Client: My target is a halobacterial output domain-containing protein, or possibly one domain of it: MSHPVRAARRYVQRDHASIVSGIDACADAVAEPWDTARTTDADAVADGLHRALEETGILESLPGVLAGAVDATGHELRARPVAGPPYVVVTSRGPVLRATIDPGRLVIRFDAFEVVRDSEPGHPPAYRRRDGVELAVSIE

The starting binder is this nanobody: QLQLVESGGGLVQAGGSMRLSCAASRNVRYFVMGWHRQAPGKQRELVAKILFGETDYADSVKGRFTISRDNTKNTVYLQMNSLKVEDTAVYYCAAFSYKTDEDYWGQGTQVTVSS

Predicted complex (target, then binder):
């Protein structure tokens, strides 16, 4: 488990630093017009991020990142990934890459926004820009 | 089809300032825009780049040079302060898109820093 996760993380950090930097810039552009440091409009965050990733061309590069990360684990993809579900999903926290491999489902998250929760029950969560992009890799 | 035209180069004394401009033929909001330079007998090197508001600089120019953009004018700028003789080079505007994986370059503008 830790070897495949470590190999995939290392691959993305080494071979796709420019992609990580591009995601960071896209997230900054999404947050730039916000009136405050946070928003409760999760759909606007996800849609804005998706548009920025699409227009820059980063979104179309993400299937290749996923394929290379899987190769780095020594496992195989069952099919060629595409820039959409189930392989690529743009969430209000950032883009997420997913692949089914023998040990389980490889998940690569590019966390650009974080959730801030109100202490009041029933209030929607807020989203705040992280300092940079946190790359998180796991097998579920 | 993207055309880039540099302007603002010329002769300047060491310690002086100069601003380069790069006019793009169409919207470059989603491009990584940059300035590169090539001194005589040297390889072309990245000086500065920008995507949206995020910038990155070569170590040799940090604190002295500032890249910026005005998307309403489709123009990218390089403000060069505290110029040194070793900044003498041809400066090229460049644009890169992740979509096409294609680089676009201007023809270059000469910057000469005299002592």
């Amino acid at each position: 488990m830790s070897h495949p996760v470590r190999a995939a993380r290392r691959y993305v950090q080494r071979d796709h630093a420019s992609i990580v930097s591009g995601i960071d810039a896209c997230a900054d552009a999404v947050a730039e017009p916000w009136d405050t440091a946070r928003t409760t409009d999760a759909d606007a965050v996800a849609d804005g991020l998706h548009r920025a990733l699409e227009e820059t061309g980063i979104l179309e590069s993400l299937p290749g990142v996923l394929a290379g990360a899987v190769d780095a684990t020594g496992h195989e993809l069952r099919a060629r990934p595409v820039a959409g579900p189930p392989y690529v999903v743009v969430t209000s926290r950032g883009p997420v890459l997913r692949a089914t491999i023998d040990p389980g489902r490889l998940v690569i998250r590019f966390d650009a926004f974080e959730v801030v929760r109100d202490s009041e029950p029933g209030h929607p969560p807020a989203y705040r820009r992280r300092d940079g992009v946190e790359l998180a890799v796991s097998i579920e | 089809q993207l055309q880039l035209v540099e302007s603002g180069g010329g002769l300047v004394q060491a310690g002086g300032s100069m601003r380069l401009s790069c006019a793009a033929s169409r919207n470059v909001r989603y491009f990584v825009m940059g300035w590169h330079r090539q001194a005589p007998g040297k390889q072309r090197e990245l000086v500065a780049k920008i995507l949206f508001g995020e910038t990155d600089y070569a170590d040799s120019v940090k604190g002295r040079f500032t890249i910026s953009r005005d998307n309403t004018k489709n123009t990218v700028y390089l403000q060069m302060n505290s110029l040194k003789v070793e900044d003498t080079a041809v400066y090229y505007c460049a644009a890169f898109s992740y979509k096409t994986d294609e680089d676009y370059w201007g023809q270059g503008t000469q910057v000469t820093v005299s002592s």

Where do they meet?

Consultant: At a mostly helical site, around target residues 18 to 29 and 52 to 58. With each chain numbered sequentially, the binder's Y30 in CDR1 rests against target E55 and T56. In CDR2, L51, F52 and E54 gather around target A25. In CDR3, Y98 reaches from target S18 and I19 across to T56, G57 and I58, while K99 touches target G57. The structures and binding outcomes are all computational estimates, and none has been measured.

Client: What does F52->L do in the binder's CDR2?

Consultant: It is predicted to impair binding. Phenylalanine covers target A25, C26, A29 and T56, whereas leucine reaches only C26, and binder Y98 loses its backbone hydrogen bond with target T56. In this background, the smaller side chain seems to leave a largely nonpolar patch poorly covered. The starting design remains the incumbent, meaning the best so far.

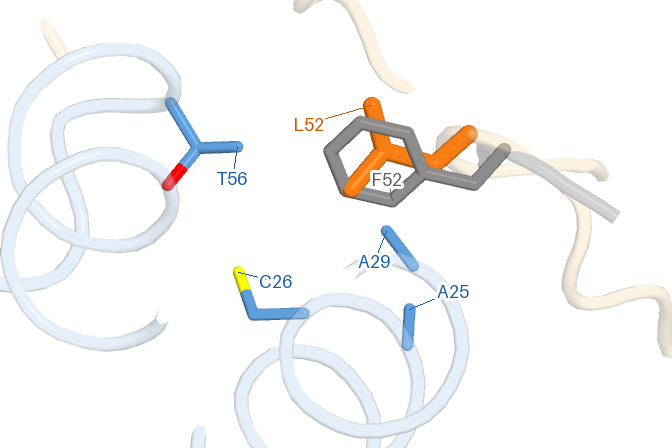
Binder mutation F52->L, with the old side chain in gray, the new one in orange and target A25, C26, A29 and T56 in blue. Each close-up shows one of several predicted models, with close polar atoms joined by dashes; a bond that most other predictions lack is treated as absent in the text.

Client: How about Y98->L in CDR3?

Consultant: That variant ranks far lower. Tyrosine hydrogen-bonds to the backbone of target S18 and lies against I19, G57 and I58. Leucine has neither the ring nor the hydroxyl, and the variant cannot be placed reliably on the target, so its contacts are unknown.

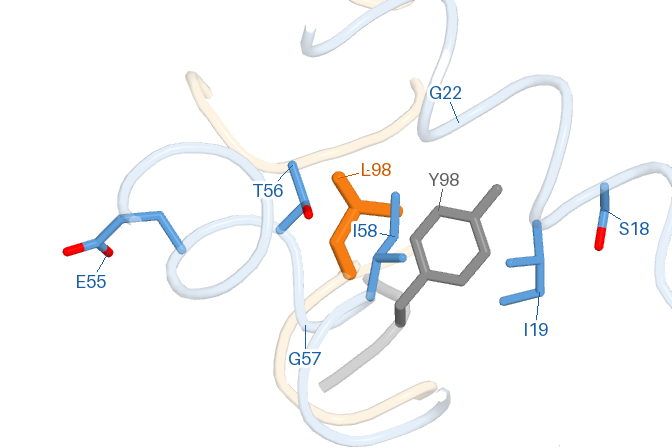
Y98->L, laid onto the incumbent's pose, with target S18, I19, G22 and E55 through I58.

Client: And the binder's E54->S, in CDR2?

Consultant: It outperforms the incumbent in silico. Glutamate puts a negative charge beside target D24 and D28, which are also negative. Serine keeps the contact with target A25 and hydrogen-bonds to D28, while binder K99 gains a contact with target T56. Trading repulsion for a hydrogen bond is a plausible explanation. This mutation is carried forward.

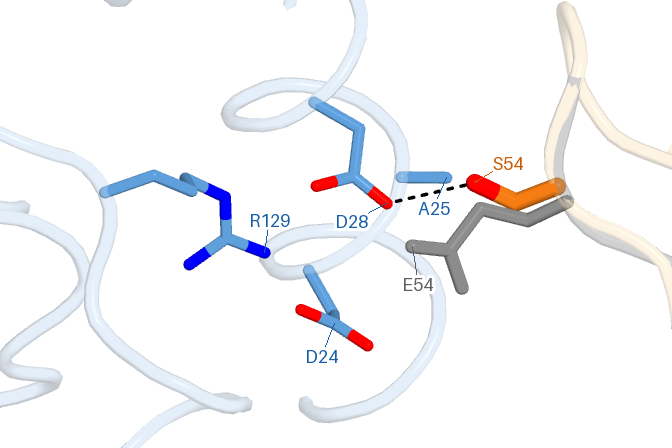
Binder E54->S beside target D24, A25, D28 and R129.

Client: What happens with S54->Y?

Consultant: Binding is predicted to be much weaker. Tyrosine touches target D24 and A25 and hydrogen-bonds to D24, but the bond to D28 disappears, as does binder K99's contact with target T56. The rigid ring may be awkward to accommodate, and the new hydrogen bond apparently does not compensate.

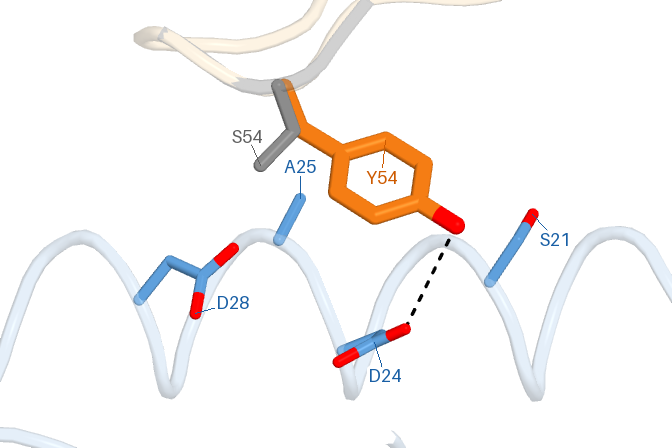
S54->Y with target S21, D24, A25 and D28.

Client: Back in CDR3, how does Y98->H fare?

Consultant: It scores below the incumbent, whose tyrosine touches target S18, I19, T56, G57 and I58. Histidine retains only G57 and I58, with no hydrogen bond to the S18 backbone, and binder K99 slips off target T56. The smaller ring probably cannot span both parts of the site.

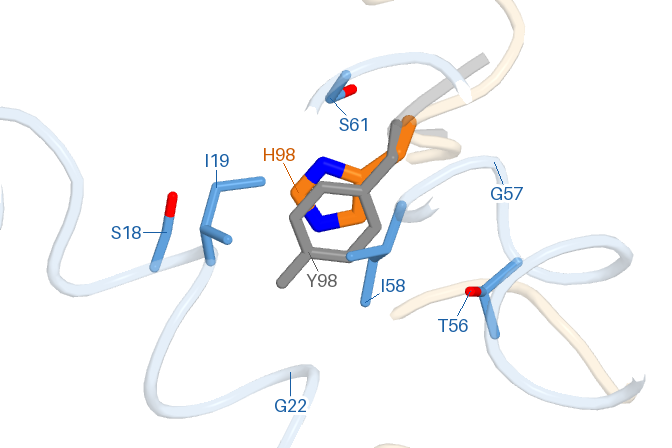
Y98->H among target S18, I19, G22, T56, G57, I58 and S61.

Client: And Y98->N?

Consultant: This variant underperforms in silico by a wide margin. Of the tyrosine's target contacts, the short, polar asparagine keeps just G57. Binder K99 leaves target T56 and forms a salt bridge with E55, which seems a poor substitute for the lost ring and hydrogen bond.

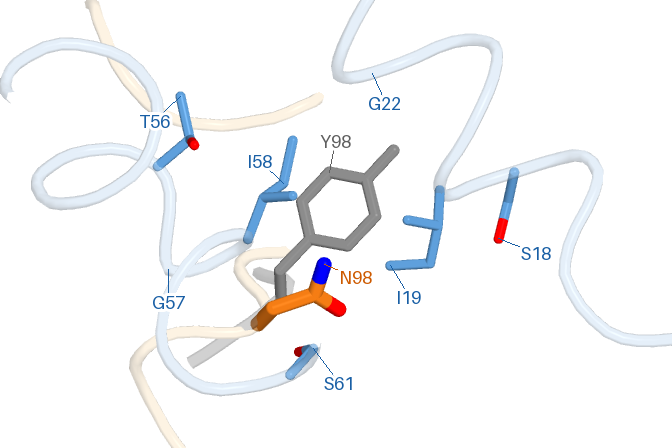
Y98->N with target S18, I19, G22, T56, G57, I58 and S61.

Client: What about Y30->R in CDR1?

Consultant: It is predicted to impair binding severely. Tyrosine lies against target E55 and T56, but with arginine no dependable arrangement of the complex emerges. A positive charge near E55 looks attractive on paper, yet the broad aromatic face may matter more here.

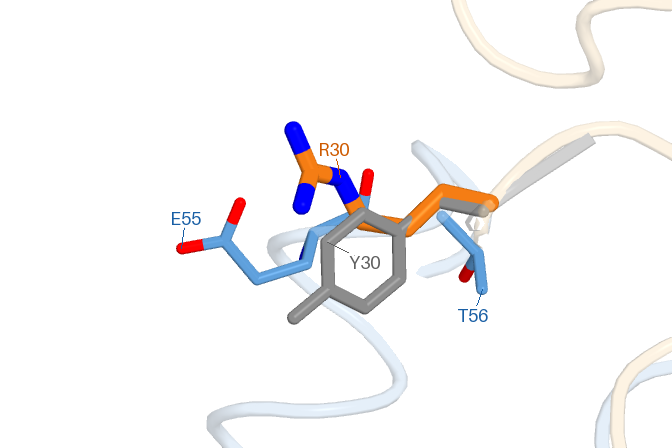
Y30->R, superimposed on the incumbent's pose, beside target E55 and T56.

Client: How does Y30->K compare with the incumbent?

Consultant: It ranks far lower. The binder's placement is again uncertain, so nothing can be said about what replaces the contacts with target E55 and T56. Both mutations suggest that a flexible, positive side chain cannot stand in for this ring, and Y30 stays.

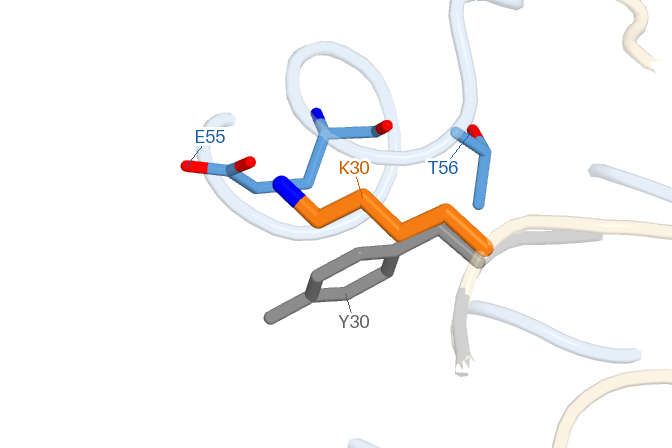
Y30->K, laid onto the incumbent's pose, with target E55 and T56.

Client: What does S54->R do in CDR2?

Consultant: It scores about level with the incumbent, so serine stays. Arginine touches target D24 and A25 and forms salt bridges with D24 and D28, in place of serine's hydrogen bond. However, it also approaches the target's positive R129, and binder K99 loses its contact with target T56. The gains and costs may cancel. Since arginine is large too, size alone cannot explain the tyrosine result here.

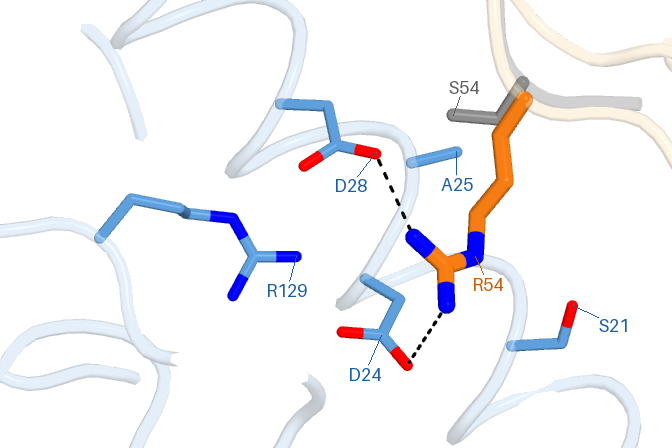
S54->R near target S21, D24, A25, D28 and R129.

Client: And F52->W?

Consultant: That variant is predicted to bind far more weakly. Tryptophan keeps target C26, A29 and T56 and exchanges A25 for A52. Binder K49 gains a hydrogen bond to target S21, but binder Y30 loses touch with target T56. The larger ring may be nudging the neighboring loop out of place.

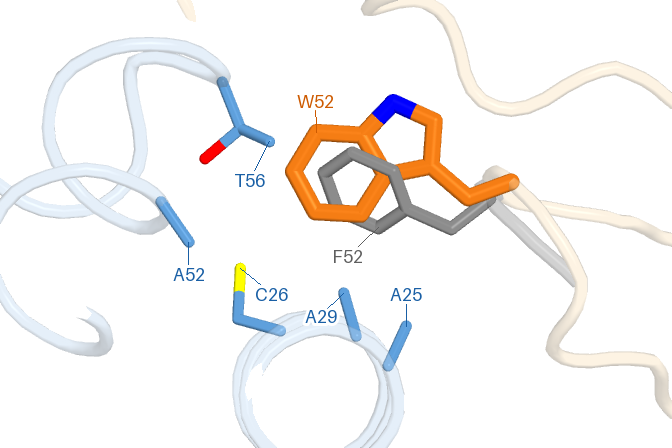
F52->W against target A25, C26, A29, A52 and T56.

Client: Where does Y98->M rank?

Consultant: Far below the incumbent. Methionine reaches target G57 and I58 but gives up S18, I19 and T56. Binder S54 loses its hydrogen bond to target D28, and binder K99 trades target T56 for a salt bridge with E55. A flexible hydrophobic chain appears unable to reproduce tyrosine's combination of flat surface and polar tip.

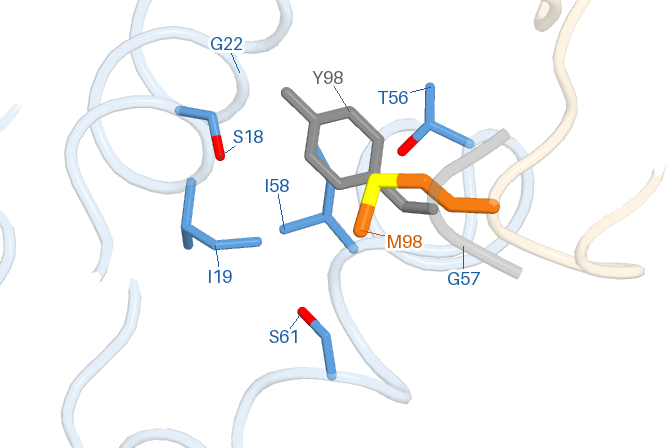
Y98->M among target S18, I19, G22, T56, G57, I58 and S61.

Client: What about F52->L on the current incumbent, which has S54?

Consultant: Here it is predicted to improve binding, and this variant becomes the incumbent. Leucine gives up phenylalanine's contact with target A25 but holds C26, A29 and T56. Elsewhere, binder K49 hydrogen-bonds to target S21, binder S54 settles against target D28, and binder K99 hydrogen-bonds to the backbone of target E55.

The same mutation ranks lower in the starting design, and the two backgrounds differ only at position 54. Perhaps removing the repelling glutamate lets CDR2 sit where a smaller side chain fits well.

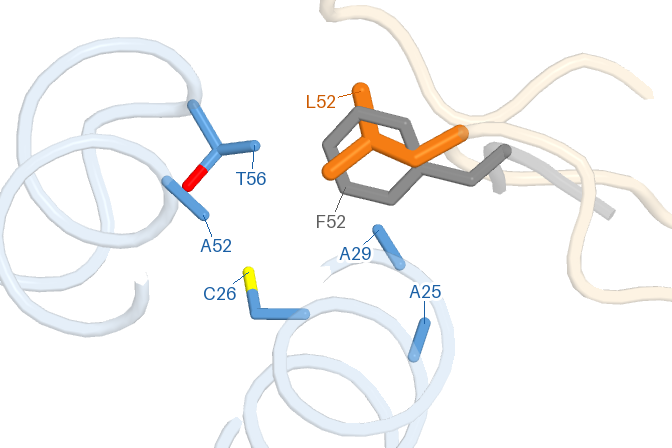
F52->L in the S54 background, with target A25, C26, A29, A52 and T56.

Client: How does D103->T in CDR3 do?

Consultant: It scores above the incumbent and is carried forward. The mutation removes a negative charge, but neither aspartate nor threonine makes lasting contact with the target, so the contacts do not explain the gain.

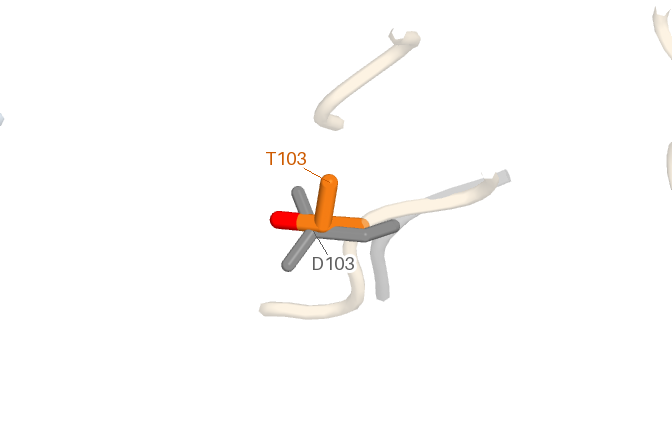
Binder mutation D103->T, with no target residue close enough to draw.

Client: And Y98->L on this incumbent?

Consultant: It underperforms heavily in silico. Tyrosine now hydrogen-bonds to the backbones of target S18 and G22 and also touches I19, G57 and I58. With leucine, the prediction again fails to settle on a trustworthy complex. The need for tyrosine seems to hold in both backgrounds.

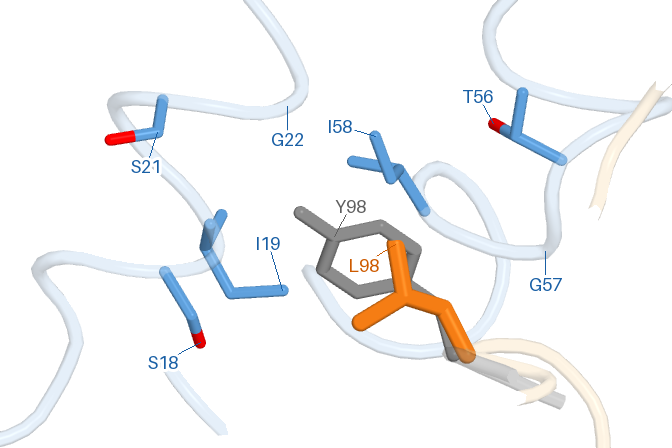
Y98->L, superimposed on the incumbent's pose, with target S18, I19, S21, G22, T56, G57 and I58.

Client: What about its neighbor, K99->N?

Consultant: This variant ranks lower, so lysine stays. Lysine hydrogen-bonds to the backbone of target E55 and lies along T56 and G57, while asparagine only grazes those residues. It is probably too short to do the same job.

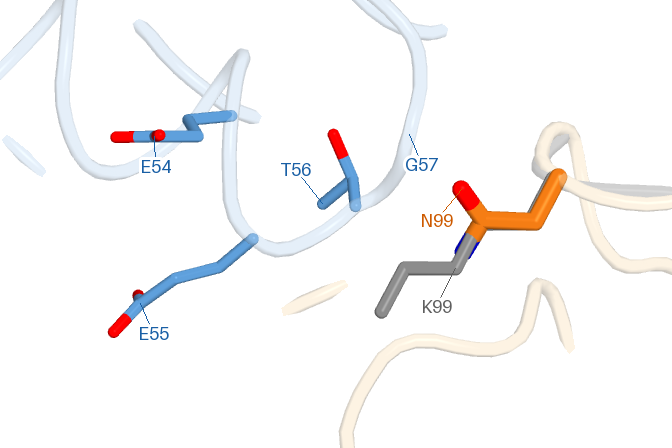
K99->N beside the target's E54, E55, T56 and G57.

Client: Which design is best overall?

Consultant: The one carrying E54->S, F52->L and D103->T. It ranks far higher than the start, and its interface is predicted with confidence.

Its sequence is: QLQLVESGGGLVQAGGSMRLSCAASRNVRYFVMGWHRQAPGKQRELVAKILLGSTDYADSVKGRFTISRDNTKNTVYLQMNSLKVEDTAVYYCAAFSYKTDETYWGQGTQVTVSS

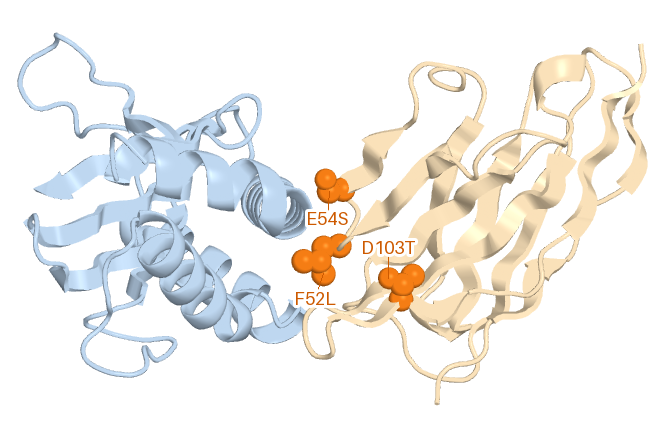
The whole final complex, with the target in pale blue, the binder in pale orange and the side chains that differ from the start as orange spheres.

Client: So what does this target want from a binder?

Consultant: The predictions favor tyrosines at binder positions 98 and 30. Y98 spans the site, bonding to the target backbone at S18 and G22 while covering I19, G57 and I58, and Y30 rests on target E55 and T56. Beside them, binder position 99 favors lysine's long reach.

In CDR2, they favor a small hydrogen-bonding serine at 54, facing target D28, with arginine about equal where tried. Once that serine is present, a medium-sized hydrophobic leucine at 52 suits target C26, A29 and T56. Binder K49 and L51 add contacts, though neither is varied, and threonine is preferred to aspartate at 103 for reasons that remain unclear.

On the same evidence, avoid leucine, methionine, histidine or asparagine at binder position 98, positive side chains at 30, and asparagine at 99. In CDR2, avoid tryptophan at 52, and keep both tyrosine and negative charge away from position 54, where the binder faces the target's acidic D24 and D28.